Designing a minibinder against a Paracoccaceae arylesterase

This site on the Paracoccaceae arylesterase posed a problem of mixed chemistry. Leucine, valine, proline and tryptophan offered nonpolar surface, but among them lay polar side chains and backbone groups, which are costly to bury without a hydrogen bond partner. Everything said here about structure and binding was predicted by computer rather than measured.

The target sequence was: MAEKVHLIAFGDSLTSGWGLLDHEGFVPQLRNWMAAEGEDVRIVLSGVSGETTAGGLARLDWALSDELQGIILELGGNDILRGIPPDEARTNLAAMLEICRQRGLEVLLVGMPVAANYGPDYQAEFAAIWPDLAAEFGVALYPNFLAALGDAPAEVVRFMQEDGIHPNAEGVRLIVADIGPEVRALVARIRAK

The starting binder was: MTLKEEKKKLIKEIAKLIAESKNPKISVSILIMLMAIFHNDDEKESVKILKQIKKNIEEIIKQ

Co-folded model of the target and the binder:
């Protein structure tokens, strides 16, 4: 009776698991964590390192095969780097969420902390995008992809690869353990439809 | 030193400053910026941004 649930993890280098062995990345570890929790899920890995919200929007329809029922959507860090106007990034993310709604996908929207490199107004406007859109579209929000690694930079850096900036395998394990319950909730919403 | 090599060196220097600092004004959000910069193919732009980030962190640490 319980059919396999089909998800896509759609995002940038955090989603792709850059620099890690095949079994160490976010998606492989999440698959294993879900299986250990008794969830029968397939998770498509669709991470493109360096991708902006505009890039994500441009490829989303092509990435969404008909059997997909839910999405873990993680983009925005590369927009912040480039100083993309918050309204433009908001428009792109909203367009992606509308595509997901029209296709009947359940969504887990994933946010991140925003640096003050373009000033406090930019920081505040960009940081508001994720909670505002989650509320507008009625989708779940995981507010900070790095939250499980600690609050202090010195704590977080211990879970980074030799480059000091990409999560190592243990860091990914902590992230997966923290976001995993939200992915289980995503599966539960899909099954309740 | 190539721009690519300089970029990687600057990222490592900044990560080290973050790792050694106890200053509460240094935010985890800088790591998101560093990850994004790592994958940015405009090396000249990347080095420029990294130099400013490093300077800002060094000024925070001096406080």
């Amino acid at each position: 009776m319980a059919e396999k649930v089909h998800l896509i993890a759609f995002g940038d280098s955090l989603t792709s698991g850059w620099g890690l062995l095949d079994h160490e990345g976010f998606v492989p570890q999440l698959r294993n964590w879900m299986a250990a929790e008794g969830e029968d899920v397939r998770i498509v890995l669709s991470g493109v390192s360096g991708e902006t919200t505009a890039g994500g929007l441009a490829r989303l329809d092509w990435a969404l095969s008909d059997e997909l029922q839910g999405i873990i959507l993680e983009l925005g860090g590369n927009d912040i780097l480039r100083g993309i106007p918050p309204d433009e990034a908001r428009t792109n993310l909203a367009a992606m969420l509308e595509i997901c709604r029209q296709r009947g996908l359940e969504v887990l929207l994933v946010g991140m902390p925003v640096a003050a490199n373009y000033g406090p107004d930019y920081q505040a406007e960009f940081a508001a995008i994720w909670p505002d859109l989650a509320a507008e579209f009625g989708v779940a929000l995981y507010p900070n992809f790095l939250a499980a690694l600690g609050d202090a930079p010195a704590e977080v850096v211990r879970f980074m690869q030799e480059d000091g900036i990409h999560p190592n395998a243990e860091g990914v394990r902590l992230i997966v353990a923290d976001i995993g319950p939200e992915v289980r909730a995503l599966v539960a919403r899909i099954r309740a439809k | 030193m190539t721009l690519k090599e300089e970029k990687k060196k600057l990222i490592k220097e900044i990560a080290k400053l973050i790792a050694e600092s106890k200053n509460p004004k240094i935010s985890v959000s800088i790591l998101i910026m560093l990850m994004a910069i790592f994958h940015n193919d405009d090396e000249k732009e990347s080095v420029k941004i990294l130099k400013q980030i490093k300077k800002n962190i060094e000024e925070i640490i001096k406080q």

The binder's second helix made most of the contacts, running from target Pro153 and Val156 to target Trp18 and His166, with the first helix alongside. Each round mutated the best design so far, called the reference, and was compared with it.

Round 1 tried S27F and L31W, and predicted affinity fell. Binder Leu31 had rested on target Val156 and Val157, while Ser27, in a loop, only grazed target Pro153. The variant could not be placed reliably, so crowding by the new rings was only a guess.

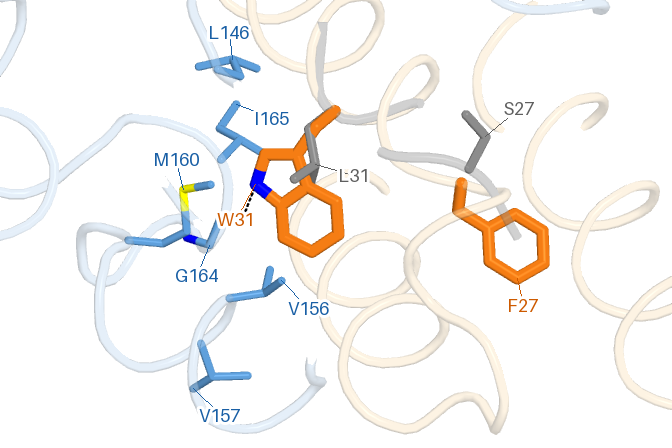
L31W and S27F near target Val156, Val157 and Met160, with old side chains gray, new ones orange and target residues blue. Dashes in these pictures mark polar contacts in a single prediction; the discussion ignores those that don't recur across predictions.

Round 2 combined M33Q, M35F and N40R, and the modelled interaction got weaker. Binder Met33 and Asn40 had both touched target Leu81, and Met35 lay against target Leu14, Leu146, Ile165 and His166. A rigid ring might fit there less well than flexible methionine, but no dependable complex emerged to show it.

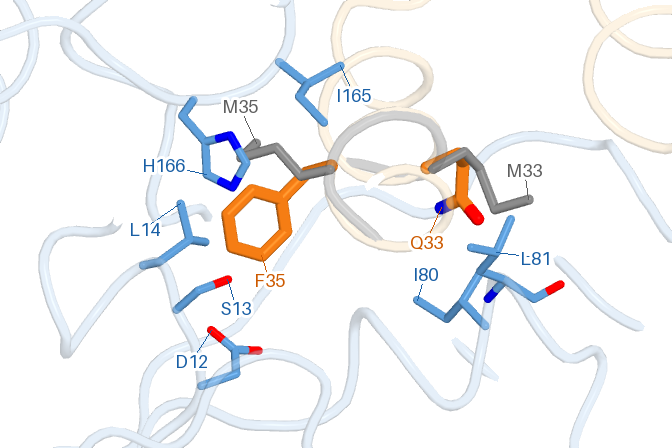
M35F and M33Q with target Leu14, Leu81, Ile165 and His166.

In round 3, S29I with I32L was predicted to be harmful. Binder Ser29 had sat against the target loop from Pro113 to Ala115, and Ile32 against target Met112, Pro113 and Leu146. Added bulk at 29 or shifted branching at 32 could have spoiled the fit, though the binding mode was uncertain.

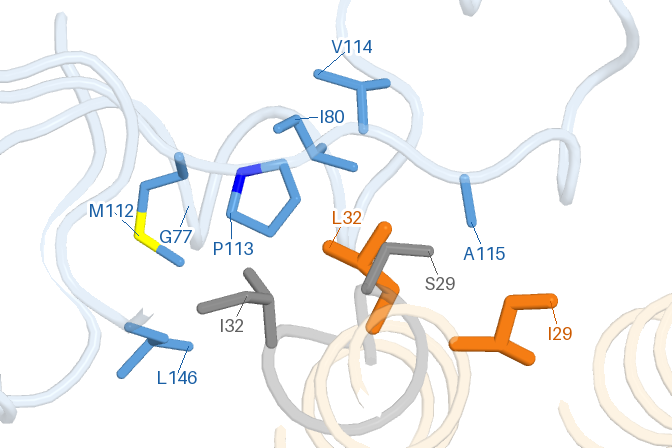
I32L and S29I beside target Met112, Pro113, Ala115 and Leu146.

Round 4 introduced A19S, I26T and S29H, which together were expected to hurt. The first two put hydroxyls where the binder had made nonpolar contacts with target Val157 and Pro153, and the third enlarged Ser29. With no trustworthy structure, the causes could not be separated.

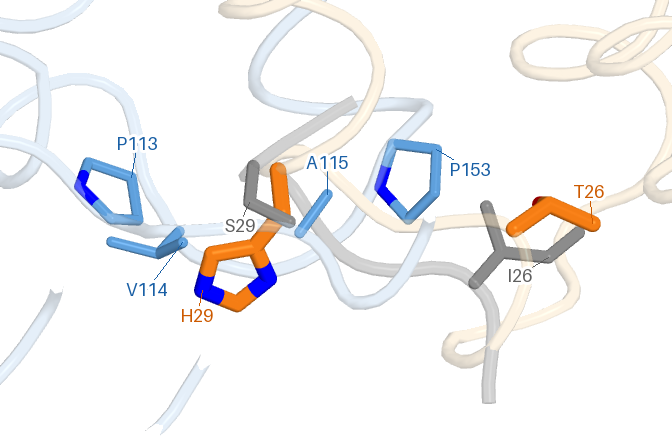
S29H and I26T near target Pro113, Val114, Ala115 and Pro153.

Round 5 paired I18A with L31Y, and predicted affinity rose sharply. Where binder Leu31 had touched two target valines, Tyr31 lay against Pro153, Val156, Met160 and Ile165 and hydrogen bonded to the Pro153 backbone. Tyrosine seemed well suited, with a ring for the nonpolar patch and a hydroxyl able to satisfy a backbone group. Binder Ala18 kept target Pro153 but gave up Val157, perhaps making room for the ring, so the credit could not be divided. Binder Lys12 also reached target Asp163. This became the reference.

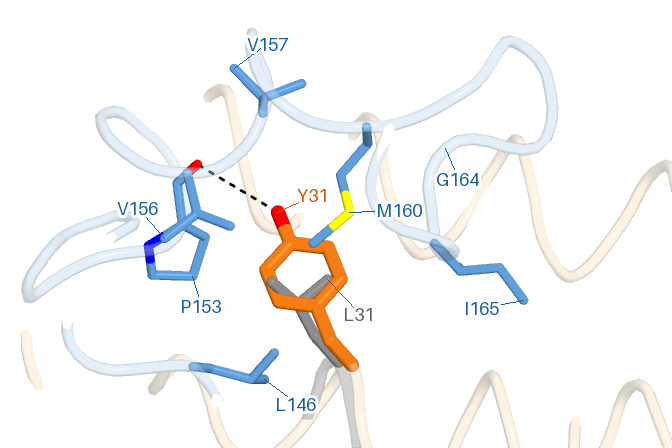
L31Y among target Pro153, Val156, Met160 and Ile165.

With I11E and V28R in round 6, the binder was predicted to bind far more weakly. Binder Ile11 had covered target Ile165, and Val28 had met target Pro113, Ala152 and Pro153. No credible arrangement was found, plausibly because both mutations brought charge onto nonpolar surface.

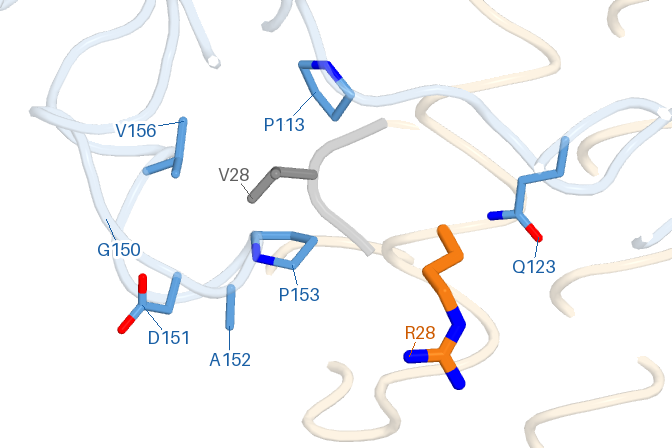
V28R, laid onto the earlier design's pose, near target Pro113, Ala152 and Pro153.

Round 7 made S27D, M33Q and D41K, and the modelled interaction got stronger. Binder Gln33 gave up methionine's contacts with target Ile80 and Leu81, stayed against Ala115 and Asn117, and added a hydrogen bond to Asn117. Binder Asp27 still only skimmed target Pro153, and position 41 had no lasting contact either way. The pairing of amides was the most visible explanation, though unproven, and it suggested that M33Q had not been the main trouble in round 2. All three mutations were carried forward.

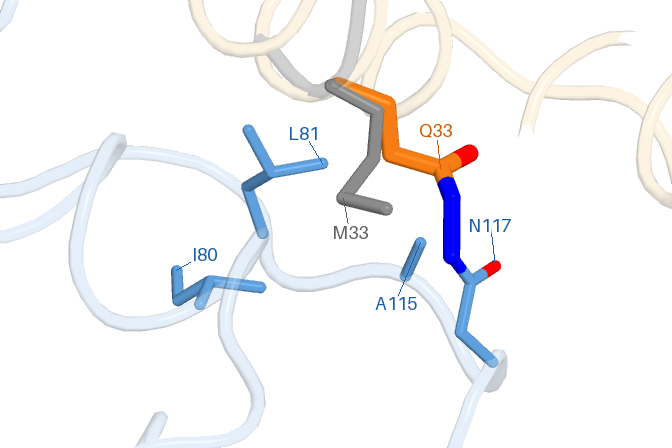
M33Q with target Ile80, Leu81, Ala115 and Asn117.

A18D, I32T and A36G, in round 8, were predicted to be very harmful. The binder's Ala18 had touched target Pro153, its Ile32 the patch around Met112, and its Ala36 target Asn78 and Leu81. Two nonpolar contacts turned polar, and glycine tends to loosen a helix. Any of these could explain why the complex was no longer modelled convincingly.

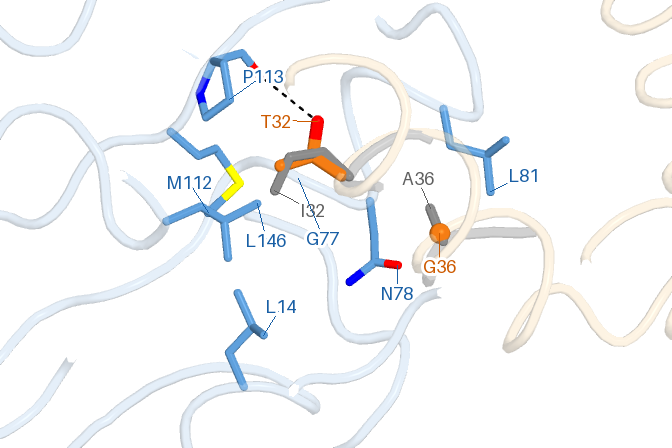
I32T and A36G near target Asn78, Leu81, Met112 and Leu146.

Round 9 tested A19L with S29E, and predicted affinity fell steeply. Both enlarged small binder residues that lay against the target, Ala19 at Val157 and Ser29 at Pro113 to Ala115. Lack of room was a reasonable inference, but there was no reliable structure to check.

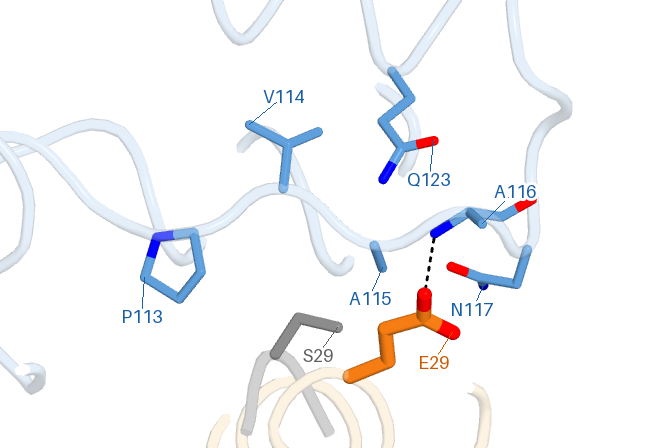
S29E beside target Pro113, Val114 and Ala115.

In round 10, M35Y and A36Q made the modelled interaction much weaker. Binder Tyr35 kept target Leu14 and His166 but traded Ile165 for Ser13. Gln36 hydrogen bonded to target Asp12 and left Asn78 for Gly77. Meanwhile binder His39 lost target Ser49 and Gly50, and Lys12 lost Asp163, suggesting that the larger side chains had shifted the binder.

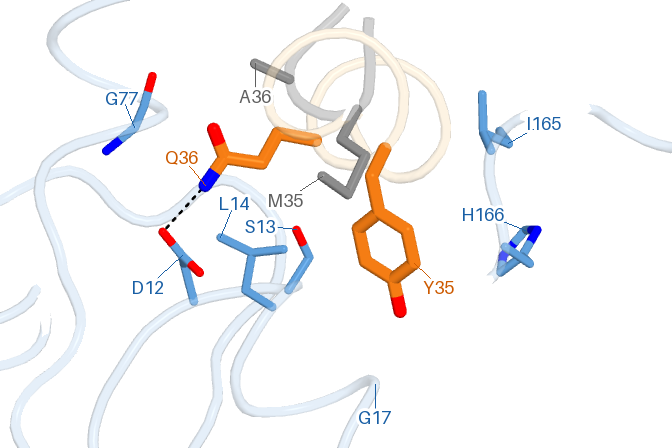
M35Y and A36Q among target Asp12, Ser13, Leu14 and His166.

Round 11 brought D27W and Y31I, a pair expected to hurt badly. Isoleucine could offer neither the ring of binder Tyr31 nor its hydrogen bond to target Pro153, and tryptophan put bulk at a marginal loop position. The variant's placement was too uncertain to tell which mattered.

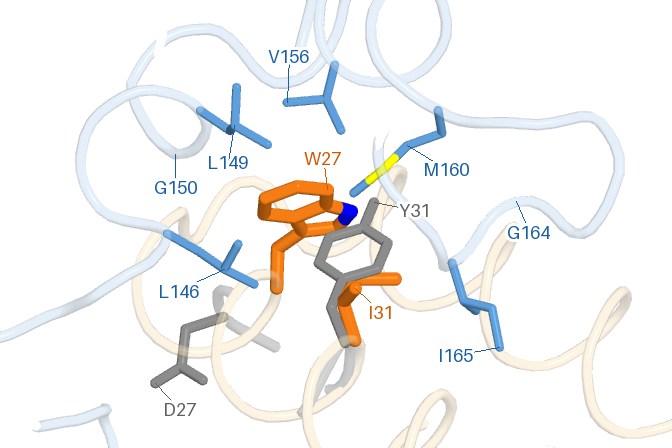
Y31I and D27W near target Leu146, Val156, Met160 and Ile165.

The round 12 variant, K12H with A19F, was predicted to bind much more weakly. Binder His12 lost the contact with target Asp163, an acid better matched by a long, positive lysine. Phe19 still touched target Val157, but binder Ala15 came away from target Gly164. Some contacts appeared elsewhere, so the binder may have been nudged into a poorer fit.

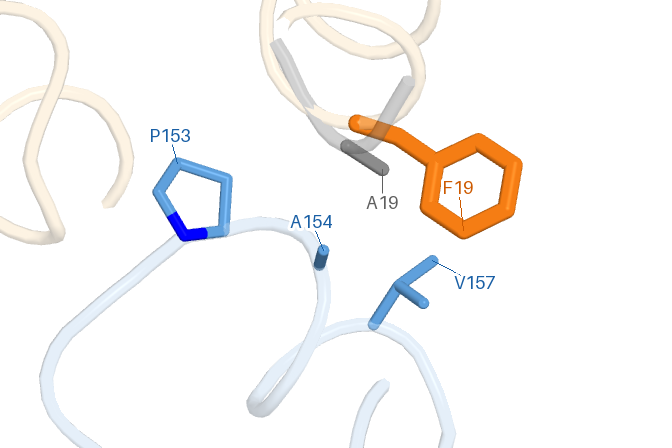
A19F with target Pro153, Ala154 and Val157.

Round 13 combined S29E with I37M, and predicted affinity dropped a long way. Binder Ile37 had leaned on target Leu81, and the variant gave no believable complex. Every replacement of binder Ser29 had now accompanied a loss, hinting at little space beside the target loop, although none was tested alone.

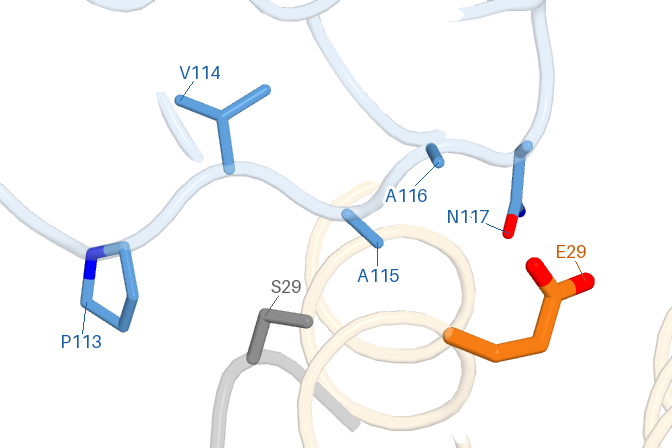
S29E, laid onto the earlier design's pose, next to target Pro113, Ala115 and Asn117.

In round 14, I32V and Q52E were predicted to be helpful. Binder Val32 kept target Met112 and Pro113 and lost Leu146, while position 52, in the third helix, made no steady contact before or after. The contacts did not explain the gain. Valine may have fitted more easily while staying branched and nonpolar, or the new charge may have acted indirectly. This became the reference.

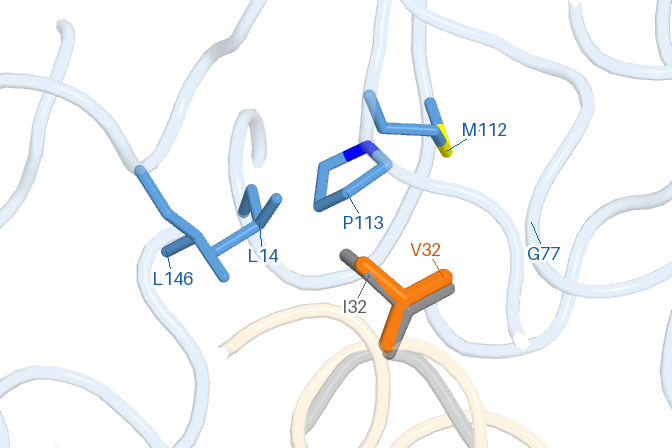
I32V near target Met112, Pro113 and Leu146.

Round 15 tried I11L, V32A and F38H, and the modelled interaction weakened greatly. Binder Leu11 still covered target Ile165, but Ala32 only brushed target Pro113 and Leu146. His38 kept target Trp18 and His166 while losing Ile165, which binder Tyr31 also lost. Thinner nonpolar packing was the likely cost.

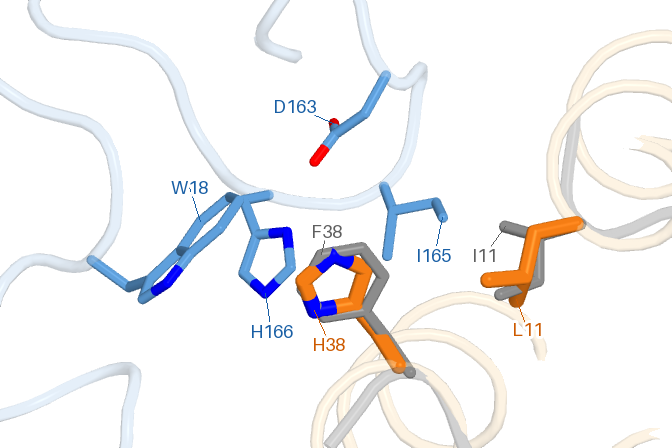
F38H and I11L around target Trp18, Ile165 and His166.

A15S and A36Q, in round 16, were expected to hurt considerably. Binder Ser15 added a hydrogen bond to the backbone of target Gly164, and Gln36 added one to target Asn78, while binder His39 lost target Gly50. The new bonds may not have repaid the cost of burying polar groups where alanine had fitted.

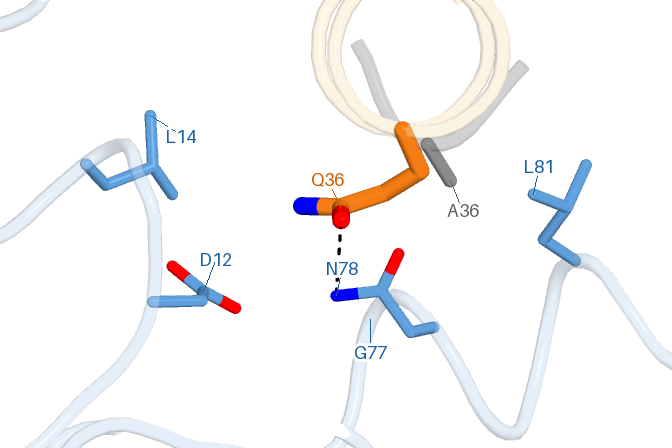
A36Q among target Gly77, Asn78 and Leu81.

Round 17 made Y31H, Q33S and E45L, and predicted affinity fell markedly. Binder His31 still touched target Pro153, Val156 and Met160 but lost Ile165 and the backbone hydrogen bond. Ser33 lost the hydrogen bond to target Asn117 and made only glancing contact, and position 45 stayed off the interface. Both shorter side chains apparently fell short of their partners.

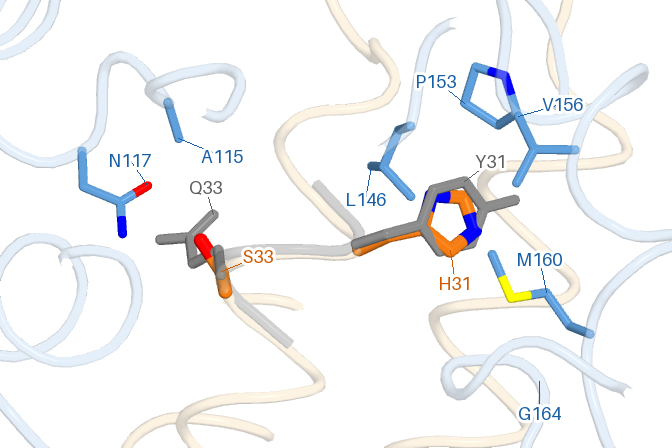
Y31H and Q33S with target Asn117, Pro153, Val156 and Met160.

The best design was therefore the one from round 14, carrying I18A, S27D, L31Y, I32V, M33Q, D41K and Q52E. It had a confidently modelled interface and was predicted to bind far more tightly than the start.

Its sequence was: MTLKEEKKKLIKEIAKLAAESKNPKIDVSIYVQLMAIFHNKDEKESVKILKEIKKNIEEIIKQ

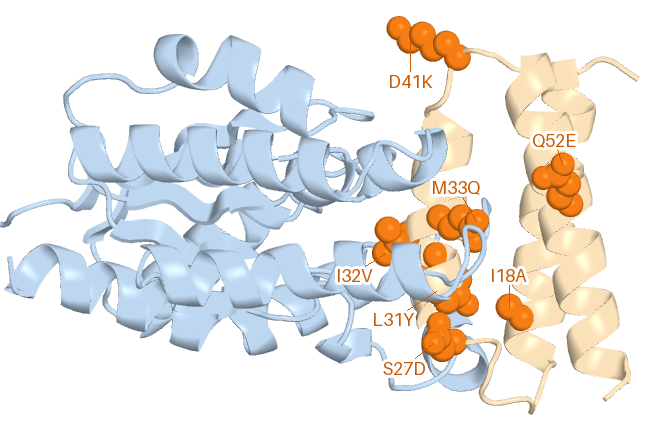
The whole final complex, with the target pale blue, the binder pale orange and side chains that differ from the start as orange spheres.

For this target, the predictions favored a largely nonpolar second helix with a few well-placed polar groups, though mutations always came in combinations. On the binder, that meant tyrosine at 31 for the target's Pro153 backbone and nearby nonpolar patch, valine at 32 against Met112 and Pro113, and glutamine at 33 facing Asn117. Binder Ile11, Leu34, Met35 and Phe38 surrounded target Ile165, and Lys12 met target Asp163. Binder His39 and Asn40 hydrogen bonded to target His166 and Arg82, respectively.

The predictions also favored small residues at binder positions 15, 18, 19, 29 and 36. They argued against charge at 11, 18, 28 and 29, aromatic rings at 19 and 35, and shortening 31 or 33. Extra hydrogen bonds were not enough when they came from enlarging an alanine already resting on the target.